Substitutions in a minibinder against carbon monoxide dehydrogenase

The target was a protein annotated as carbon monoxide dehydrogenase from Candidatus Marsarchaeota group 1, possibly a single domain of it. Its binding site was a largely hydrophobic surface formed by several strands, their neighbouring loops and one face of a helix.

Target sequence: MEITGSYTVSQDISTVISLSSDMTKIAPCLKGVTQVEKLTPENLIGRIKVSVGIVKGTFDLNATVKKLSEDSIELMLILKGTLGTAEGIIVVKASNLQGKTQLTWKGDVELKGLAANIGKSLVEQVSNSLVEEIYKCLFR

Starting minibinder, 66 residues: QKAFPLDITEKQGKKVKDLFIKDAGIPVDVRYEDGTTIMYVSKENELKAEAILEFLALFYEVFFNN

Modelled complex:
């Protein structure tokens, strides 16, 4: 399912791309990571543990980031749980907007397994919030 | 039928009920009993409900704060 969003920061394009193409800077901004198995500028392998009441979820995380150009990056995310899998690819582009940097993204997210019934609206809200929270954390 | 006690508010329980019925198409009943929000689902849908709740736990802050 396709997602889109935008966010604006005050830092220049080169700074935005430099920080957001480095997984060692992104990883501390990801909530819930409890175990880090591998962390390089390109890749994070780890585990996320969450709960809501009696329901507990454990997900194996594989995240990859890649600088595509001087003004764009690609983020890939795979979350494997026992009952379902989420896979996403998001391309973020940076442009100058009235002296600030506007970030716009387009992505594709796929849900597999027993959770595949979750609707596009929730997936889009969650995905956009994740990207926004990463940039808020990077650029407080 | 299967019961899922959830550590969420009664208002948040209404959002969970709407998600399951309207977005996932899964019949559920959500009740607030003795200070606890509890979701009830048929045995037939138990695993689907658990999987959806696992992903809700992952995105808890986004789902319940919007």
């Amino acid at each position: 399912m396709e997602i889109t969003g935008s966010y604006t920061v005050s830092q220049d394009i080169s700074t935005v791309i430099s920080l957001s193409s480095d997984m060692t800077k992104i990883a501390p901004c990801l909530k819930g990571v409890t175990q880090v198995e591998k962390l390089t500028p390109e890749n994070l392998i780890g585990r996320i543990k969450v709960s809501v009441g009696i329901v507990k979820g454990t997900f194996d995380l594989n995240a990859t980031v890649k600088k595509l150009s001087e003004d764009s990056i690609e983020l890939m995310l795979i979350l494997k749980g026992t009952l379902g899998t989420a896979e996403g690819i998001i391309v973020v582009k940076a442009s100058n907007l009235q002296g600030k940097t506007q970030l716009t993204w387009k992505g594709d997210v796929e849900l597999k397994g027993l959770a595949a019934n979750i609707g596009k609206s929730l997936v889009e809200q969650v995905s956009n919030s994740l990207v926004e929270e990463i940039y808020k954390c990077l650029f407080r | 039928q299967k019961a899922f006690p959830l550590d969420i508010t009664e208002k948040q329980g209404k959002k969970v009920k709407d998600l399951f019925i309207k977005d996932a198409g899964i019949p559920v009943d959500v009740r607030y009993e003795d200070g606890t929000t509890i979701m009830y689902v048929s045995k037939e849908n138990e695993l689907k409900a658990e999987a959806i709740l696992e992903f809700l736990a992952l995105f808890y802050e986004v789902f319940f704060n919007n």

All structures and binding outcomes here were predicted by computer, and none was measured.

At the start, the binder's second helix supplied most of the interface. It set Phe55, Ala57 and Leu58 against the target's strands, and Phe59, Val62 and Phe63 against the target's helix. Binder residues Phe4 to Asp7 ran alongside target Val52 to Val55, making hydrogen bonds to that segment's backbone. Each candidate carried one substitution in the template, meaning the best design so far, which was initially the starting sequence.

Variant I52V gave parity in predicted affinity and was not kept. Ile52, in the binder's second helix, rested against target Ile118, and valine held that contact with one carbon fewer. Nearby, binder Glu54 exchanged its packing on target Leu83 for a hydrogen bond to Thr82, and binder Ala51 lost target Ala115. Either branched hydrophobic side chain appeared adequate here.

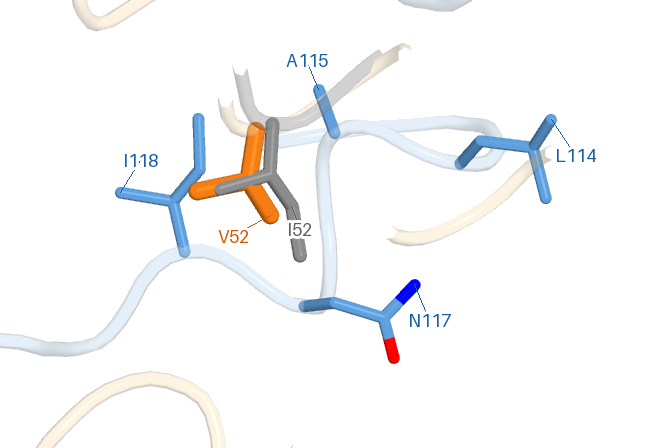
I52V is shown with the old side chain in gray, the new one in orange, and target Leu114, Ala115, Asn117 and Ile118 in blue. Throughout, dashed lines are the polar contacts of just the one model drawn; the description keeps to bonds found in a majority of the models.

In predicted binding, the L47W variant was impaired, so the template stayed. Leu47, in the second helix, only grazed target Leu83 and Leu114. Tryptophan lay more fully against Leu114, but binder Glu50, Ala51 and Leu58 lost their respective contacts with target Leu83, Ala115 and Val50. The large ring may have gained its contact by unsettling the rest of the helix.

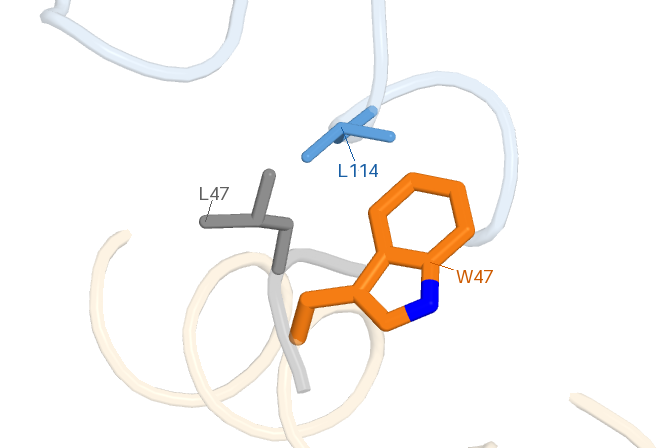
L47W is shown beside target Leu114.

Judged against the template, L6G made no real change to predicted binding and was not adopted. Leu6, in the loop after the binder's first strand, leaned on target Val52, whereas glycine merely brushed Gly53 and Ile54. Binder Phe4 and Pro5 lost their hold, including a backbone hydrogen bond to target Ile54. New packing by binder Ile8 on target Gly53 and Ile54, and by binder Leu53 on Ile54, probably compensated.

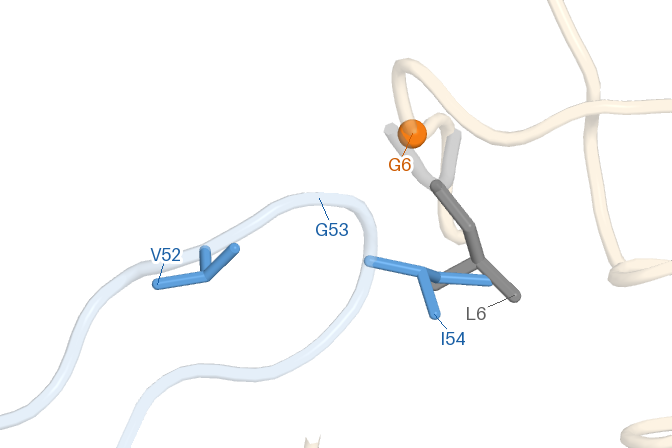
L6G is shown with target Val52, Gly53 and Ile54.

Variant E54N brought a loss of predicted affinity and was dropped. Glu54, in the second helix, lay against target Gly57 and Leu83. Asparagine instead touched target Phe59 and hydrogen-bonded to the backbone of Lys56, while binder Val62 came away from target Val126. The new bond apparently did not make up for losing glutamate's reach, charge or packing.

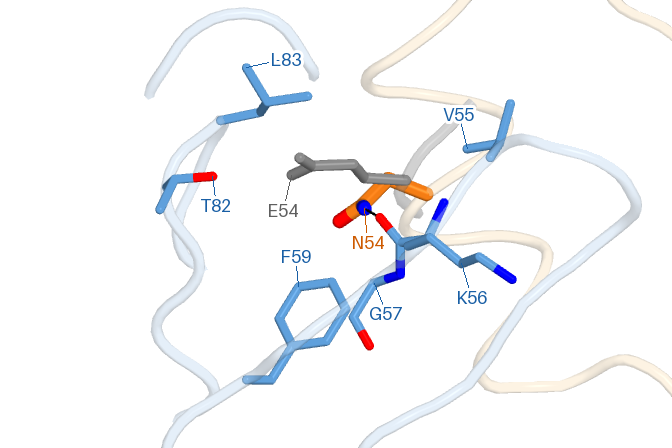
E54N is shown among target Lys56, Gly57, Phe59 and Leu83.

Modelled binding of the N66Y variant was essentially unchanged, and the template stood. Asn66, the binder's last residue, had only a glancing contact with target Gln125, and tyrosine found no stable partner. Elsewhere, binder Asp23 gained target Gly119 and binder Glu54 lost target Leu83. A larger side chain seemed to offer little when it did not settle on the target.

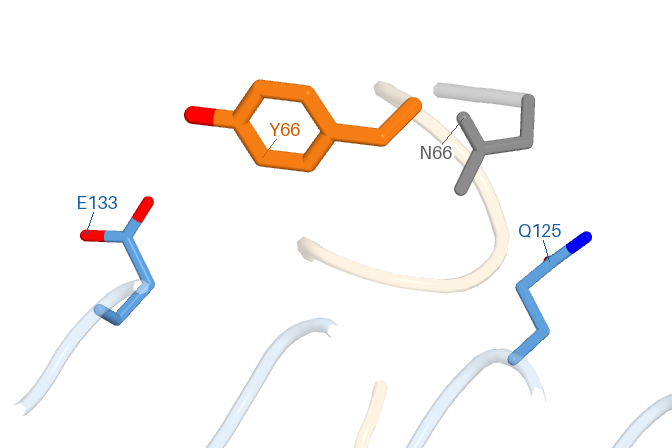
N66Y is shown with target Gln125 and Glu133.

Relative to the template, L6R diminished predicted binding and was discarded. Leucine had contacted target Val52, but the arginine candidate could not be placed reliably, so its contacts offered no explanation. Since glycine had been tolerated, the added bulk or charge beside a nonpolar patch was a likelier cause than the absence of leucine.

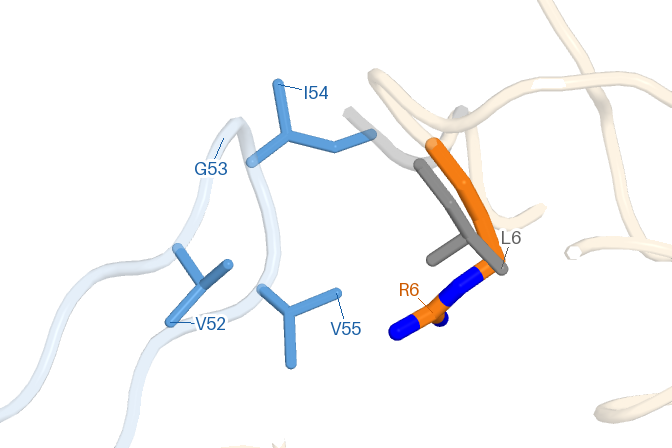
L6R is shown with target Val52, Gly53, Ile54 and Val55.

Variant A57H lost predicted affinity and was not kept. Ala57, in the second helix, fitted its methyl group against target Val50, Ser51 and Val52. No trustworthy bound arrangement emerged with histidine. The close approach of helix to strand suggested too little room for a ring, although this was an inference from the alanine structure.

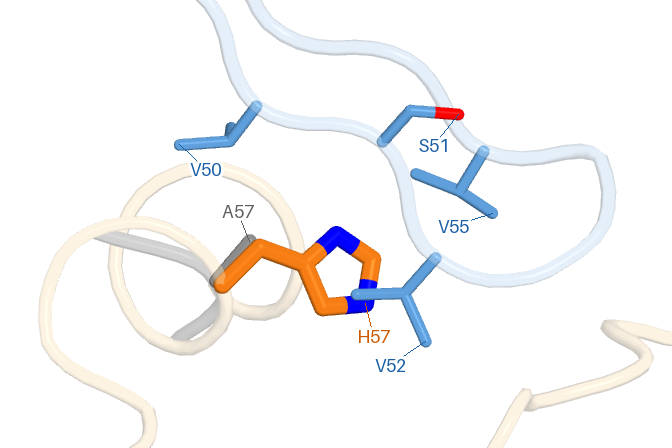
A57H is shown with target Val50, Ser51 and Val52.

For predicted binding, the L47K variant was about level with the template, which kept leucine. Where leucine had skimmed target Leu83 and Leu114, lysine skimmed only Leu114, and no other contacts changed. This peripheral position seemed to accept a flexible charged chain more readily than the rigid bulk of tryptophan.

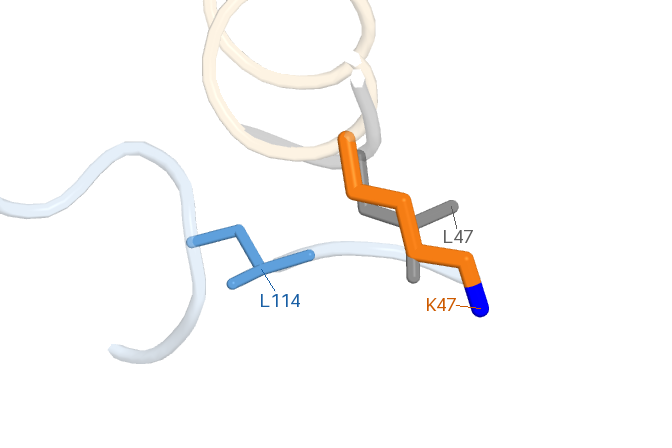
L47K is shown beside target Leu114.

Compared with the template, E50I conferred improved predicted binding, and this candidate became the new template. Both glutamate and isoleucine at this second-helix position lay against target Leu83, and binder Glu54 lost its own contact with that residue. With no new partner gained, the benefit probably came from better-matched chemistry: a hydrocarbon side chain can cover leucine without the cost of drawing a carboxylate out of water.

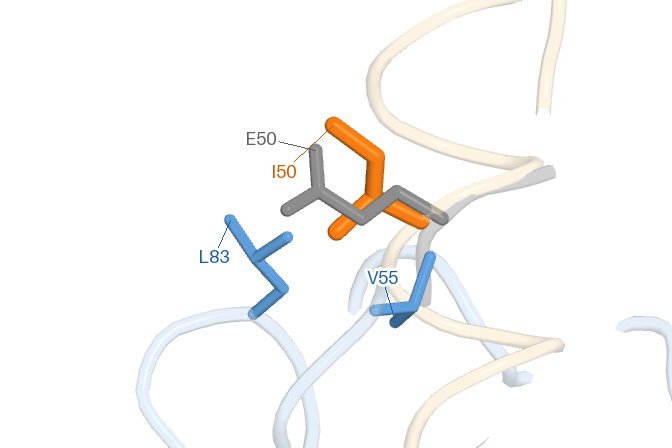
E50I is shown with target Val55 and Leu83.

Variant F55Y came out at parity in predicted affinity and was not carried forward. Binder Phe55, in the second helix, nestled among target Phe59, Gly84, Thr85, Ala86, Leu111 and Ala115. Tyrosine packed against target Phe59, Ala86, Ala115 and Ile118 and hydrogen-bonded to the backbone of Leu79, Gly84 and Ala86. Surrounding contacts shifted too, with binder Asp23 gaining target Ser121 and binder Lys48 moving from target Leu114 to Asn117. The new bonds may only have repaid the cost of burying a hydroxyl.

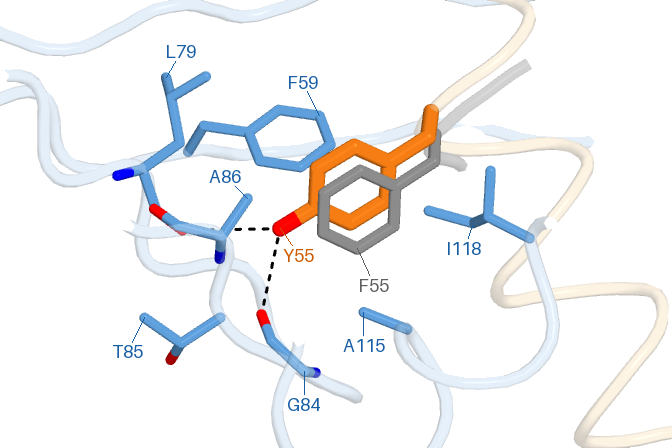
F55Y is shown among target Phe59, Leu79, Gly84, Ala86, Ala115 and Ile118.

Predicted binding of the N66M variant was improved, so Met66 joined Ile50 in the template. Where the terminal asparagine had scarcely reached target Gln125, methionine settled on both Gln125 and Val126. Binder Val62 also gained target Leu130, and binder Asp23 gained packing on target Leu122 and a backbone-to-backbone hydrogen bond with Gly119. A flexible nonpolar chain seemed able to follow the target helix as tyrosine had not.

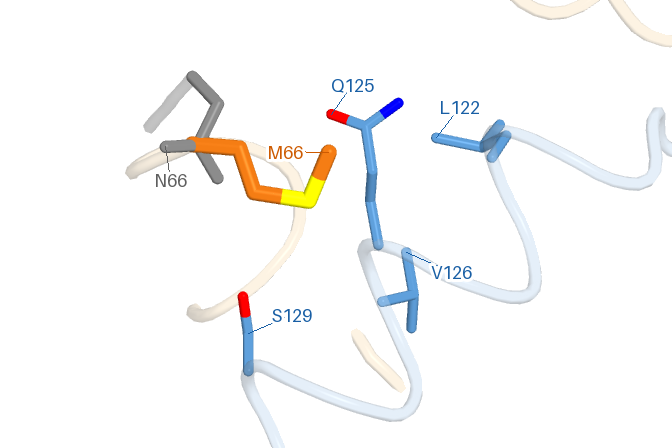
N66M is shown with target Leu122, Gln125, Val126 and Ser129.

Judged against that template, Y60R improved predicted binding and was carried forward with the two earlier substitutions. Tyr60, in the second helix, had rested on target Val52. Arginine instead hydrogen-bonded to the backbone of target Ser51, while binder Val62 lost target Val126. The accessible strand backbone was plausibly better served by a flexible hydrogen-bond donor than by an aromatic ring.

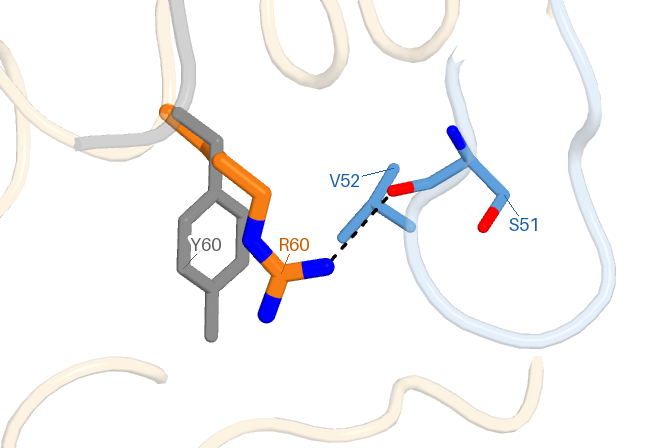
Y60R is shown with target Ser51 and Val52.

Variant L6F showed a loss in predicted affinity and was set aside. Phenylalanine in this binder loop contacted target Val52 just as leucine had, but binder Glu54 parted from target Phe59. The ring found no additional partner and may have nudged the binder out of position, consistent with glycine being tolerated here and the larger arginine not.

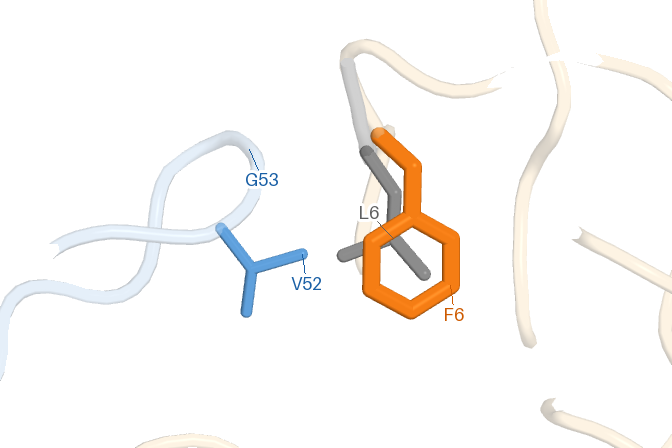
L6F is shown with target Val52 and Gly53.

In modelled binding, the A57L variant was severely impaired, and the template kept alanine. Alanine had touched target Val50, Ser51 and Val52, whereas leucine reached only Val52. Binder Leu53 also lost that valine, while binder Asp7 gained it. Together with the histidine result, this pointed to a size limit, since even a hydrophobic, helix-friendly side chain appeared to prop the helix away from the strand.

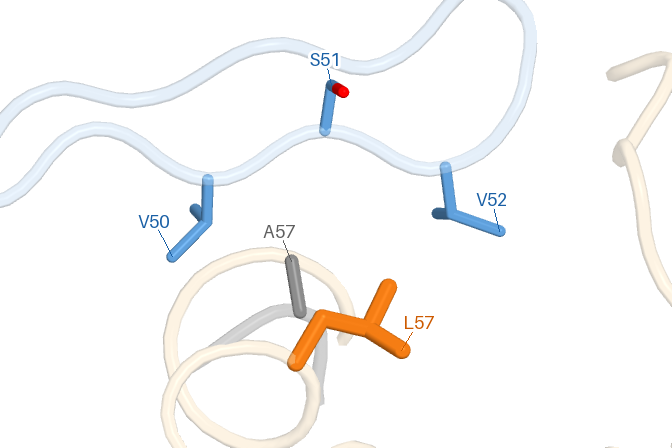
A57L is shown with target Val50, Ser51 and Val52.

Set against the template, R60Q left predicted binding about the same, and arginine stayed. Glutamine, like arginine, hydrogen-bonded to the backbone of target Ser51. That a neutral side chain did as well suggested that the earlier gain over tyrosine owed more to this bond than to positive charge.

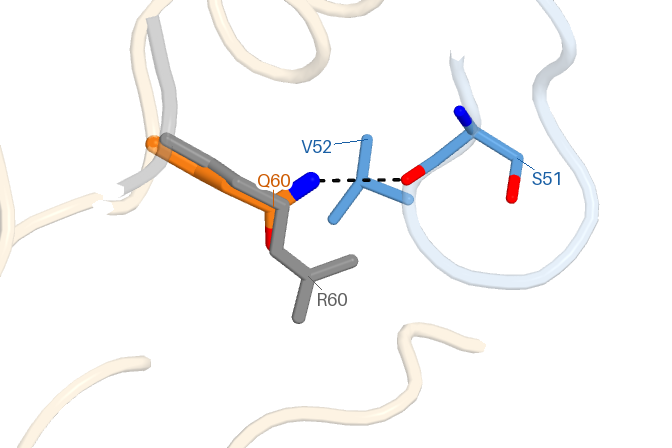
R60Q is shown with target Ser51 and Val52.

Variant E61R held predicted affinity at parity and was not adopted. Glu61, late in the second helix, formed a salt bridge with target Lys31. Arginine brought a like charge near that lysine but made its own salt bridge with target Glu133. With target charges of both signs within reach, the change of partner apparently offset the reversal.

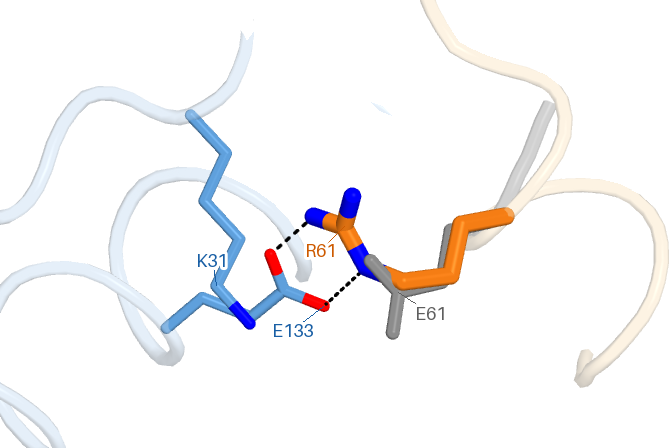
E61R is shown with target Lys31 and Glu133.

Expected binding of the M66H variant was impaired, so methionine remained. Histidine at the binder's terminus stayed against target Gln125 and added a hydrogen bond to it, but gave up methionine's contact with Val126. Binder Asp23 also lost target Leu122. An exposed hydrogen bond, which competes with water, was probably a poor exchange for nonpolar packing.

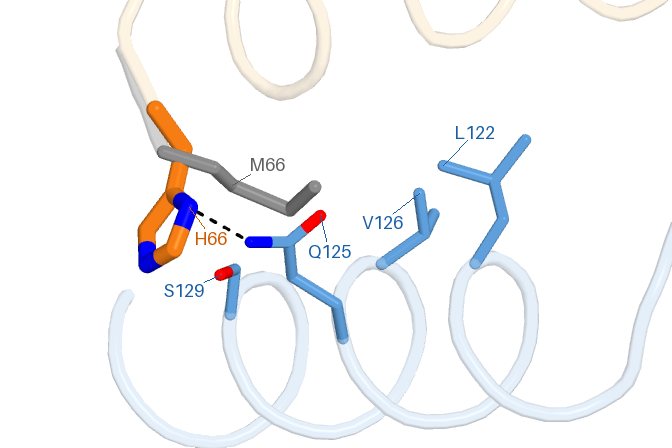
M66H is shown with target Leu122, Gln125, Val126 and Ser129.

Compared with the template, M66F greatly diminished predicted binding and was rejected. Phenylalanine lay on target Leu122 and Gln125, missing the Val126 that methionine reached. Binder Leu58 gained target Val50, but binder Phe55 and Val62 lost target Leu111 and Leu130, respectively. Hydrophobicity alone therefore seemed insufficient at the terminus, and the rigid ring may have disturbed packing deeper in the interface.

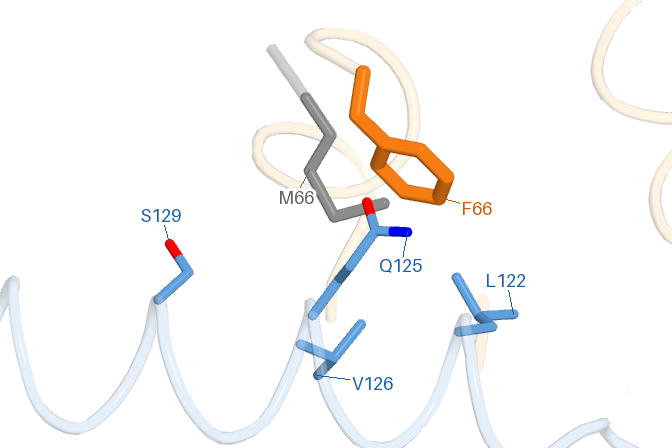
M66F is shown with target Leu122, Gln125, Val126 and Ser129.

The best design overall was E50I+Y60R+N66M. Its predicted binding was far better than that of the starting design, and its interface was modelled with confidence.

Final sequence: QKAFPLDITEKQGKKVKDLFIKDAGIPVDVRYEDGTTIMYVSKENELKAIAILEFLALFREVFFNM

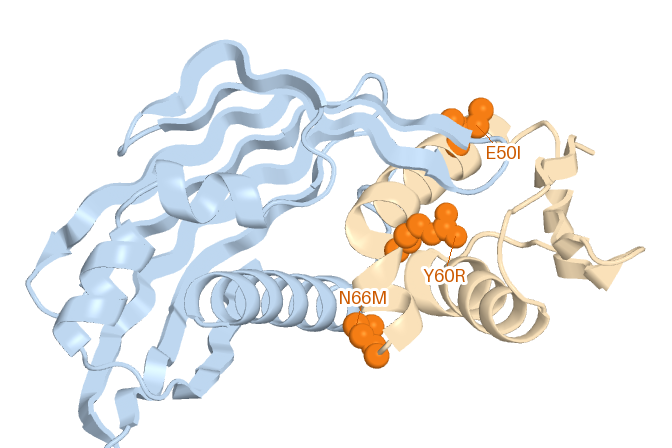
The whole final complex is shown with the target in pale blue, the binder in pale orange, and the side chains of E50I+Y60R+N66M as orange spheres.

Taken together, the predictions favored a binder that laid a hydrophobic helix face between the target's strands and helix. Binder Phe55 and Leu58 sat against target Phe59, Ala51 and Ile52 met the target loop around Ala115, and binder Phe59, Val62 and Phe63 covered the target helix. Of these, only positions 52 and 55 were varied, accepting valine and tyrosine respectively. Binder Pro5, Asp7 and Asp23 added hydrogen bonds to the target backbone.

Around that core, the predictions favored a nonpolar side chain at binder position 50 against target Leu83, and a small alanine at 57 against target Val50 to Val52. They also favored a flexible donor such as arginine or glutamine at 60 for the backbone of target Ser51, and methionine at 66 to reach target Val126. Either glutamate or arginine served at 61. They disfavored enlarging Ala57 or replacing Met66 with a ring above all, and also weighed against tryptophan at 47, asparagine at 54, and arginine or phenylalanine at 6.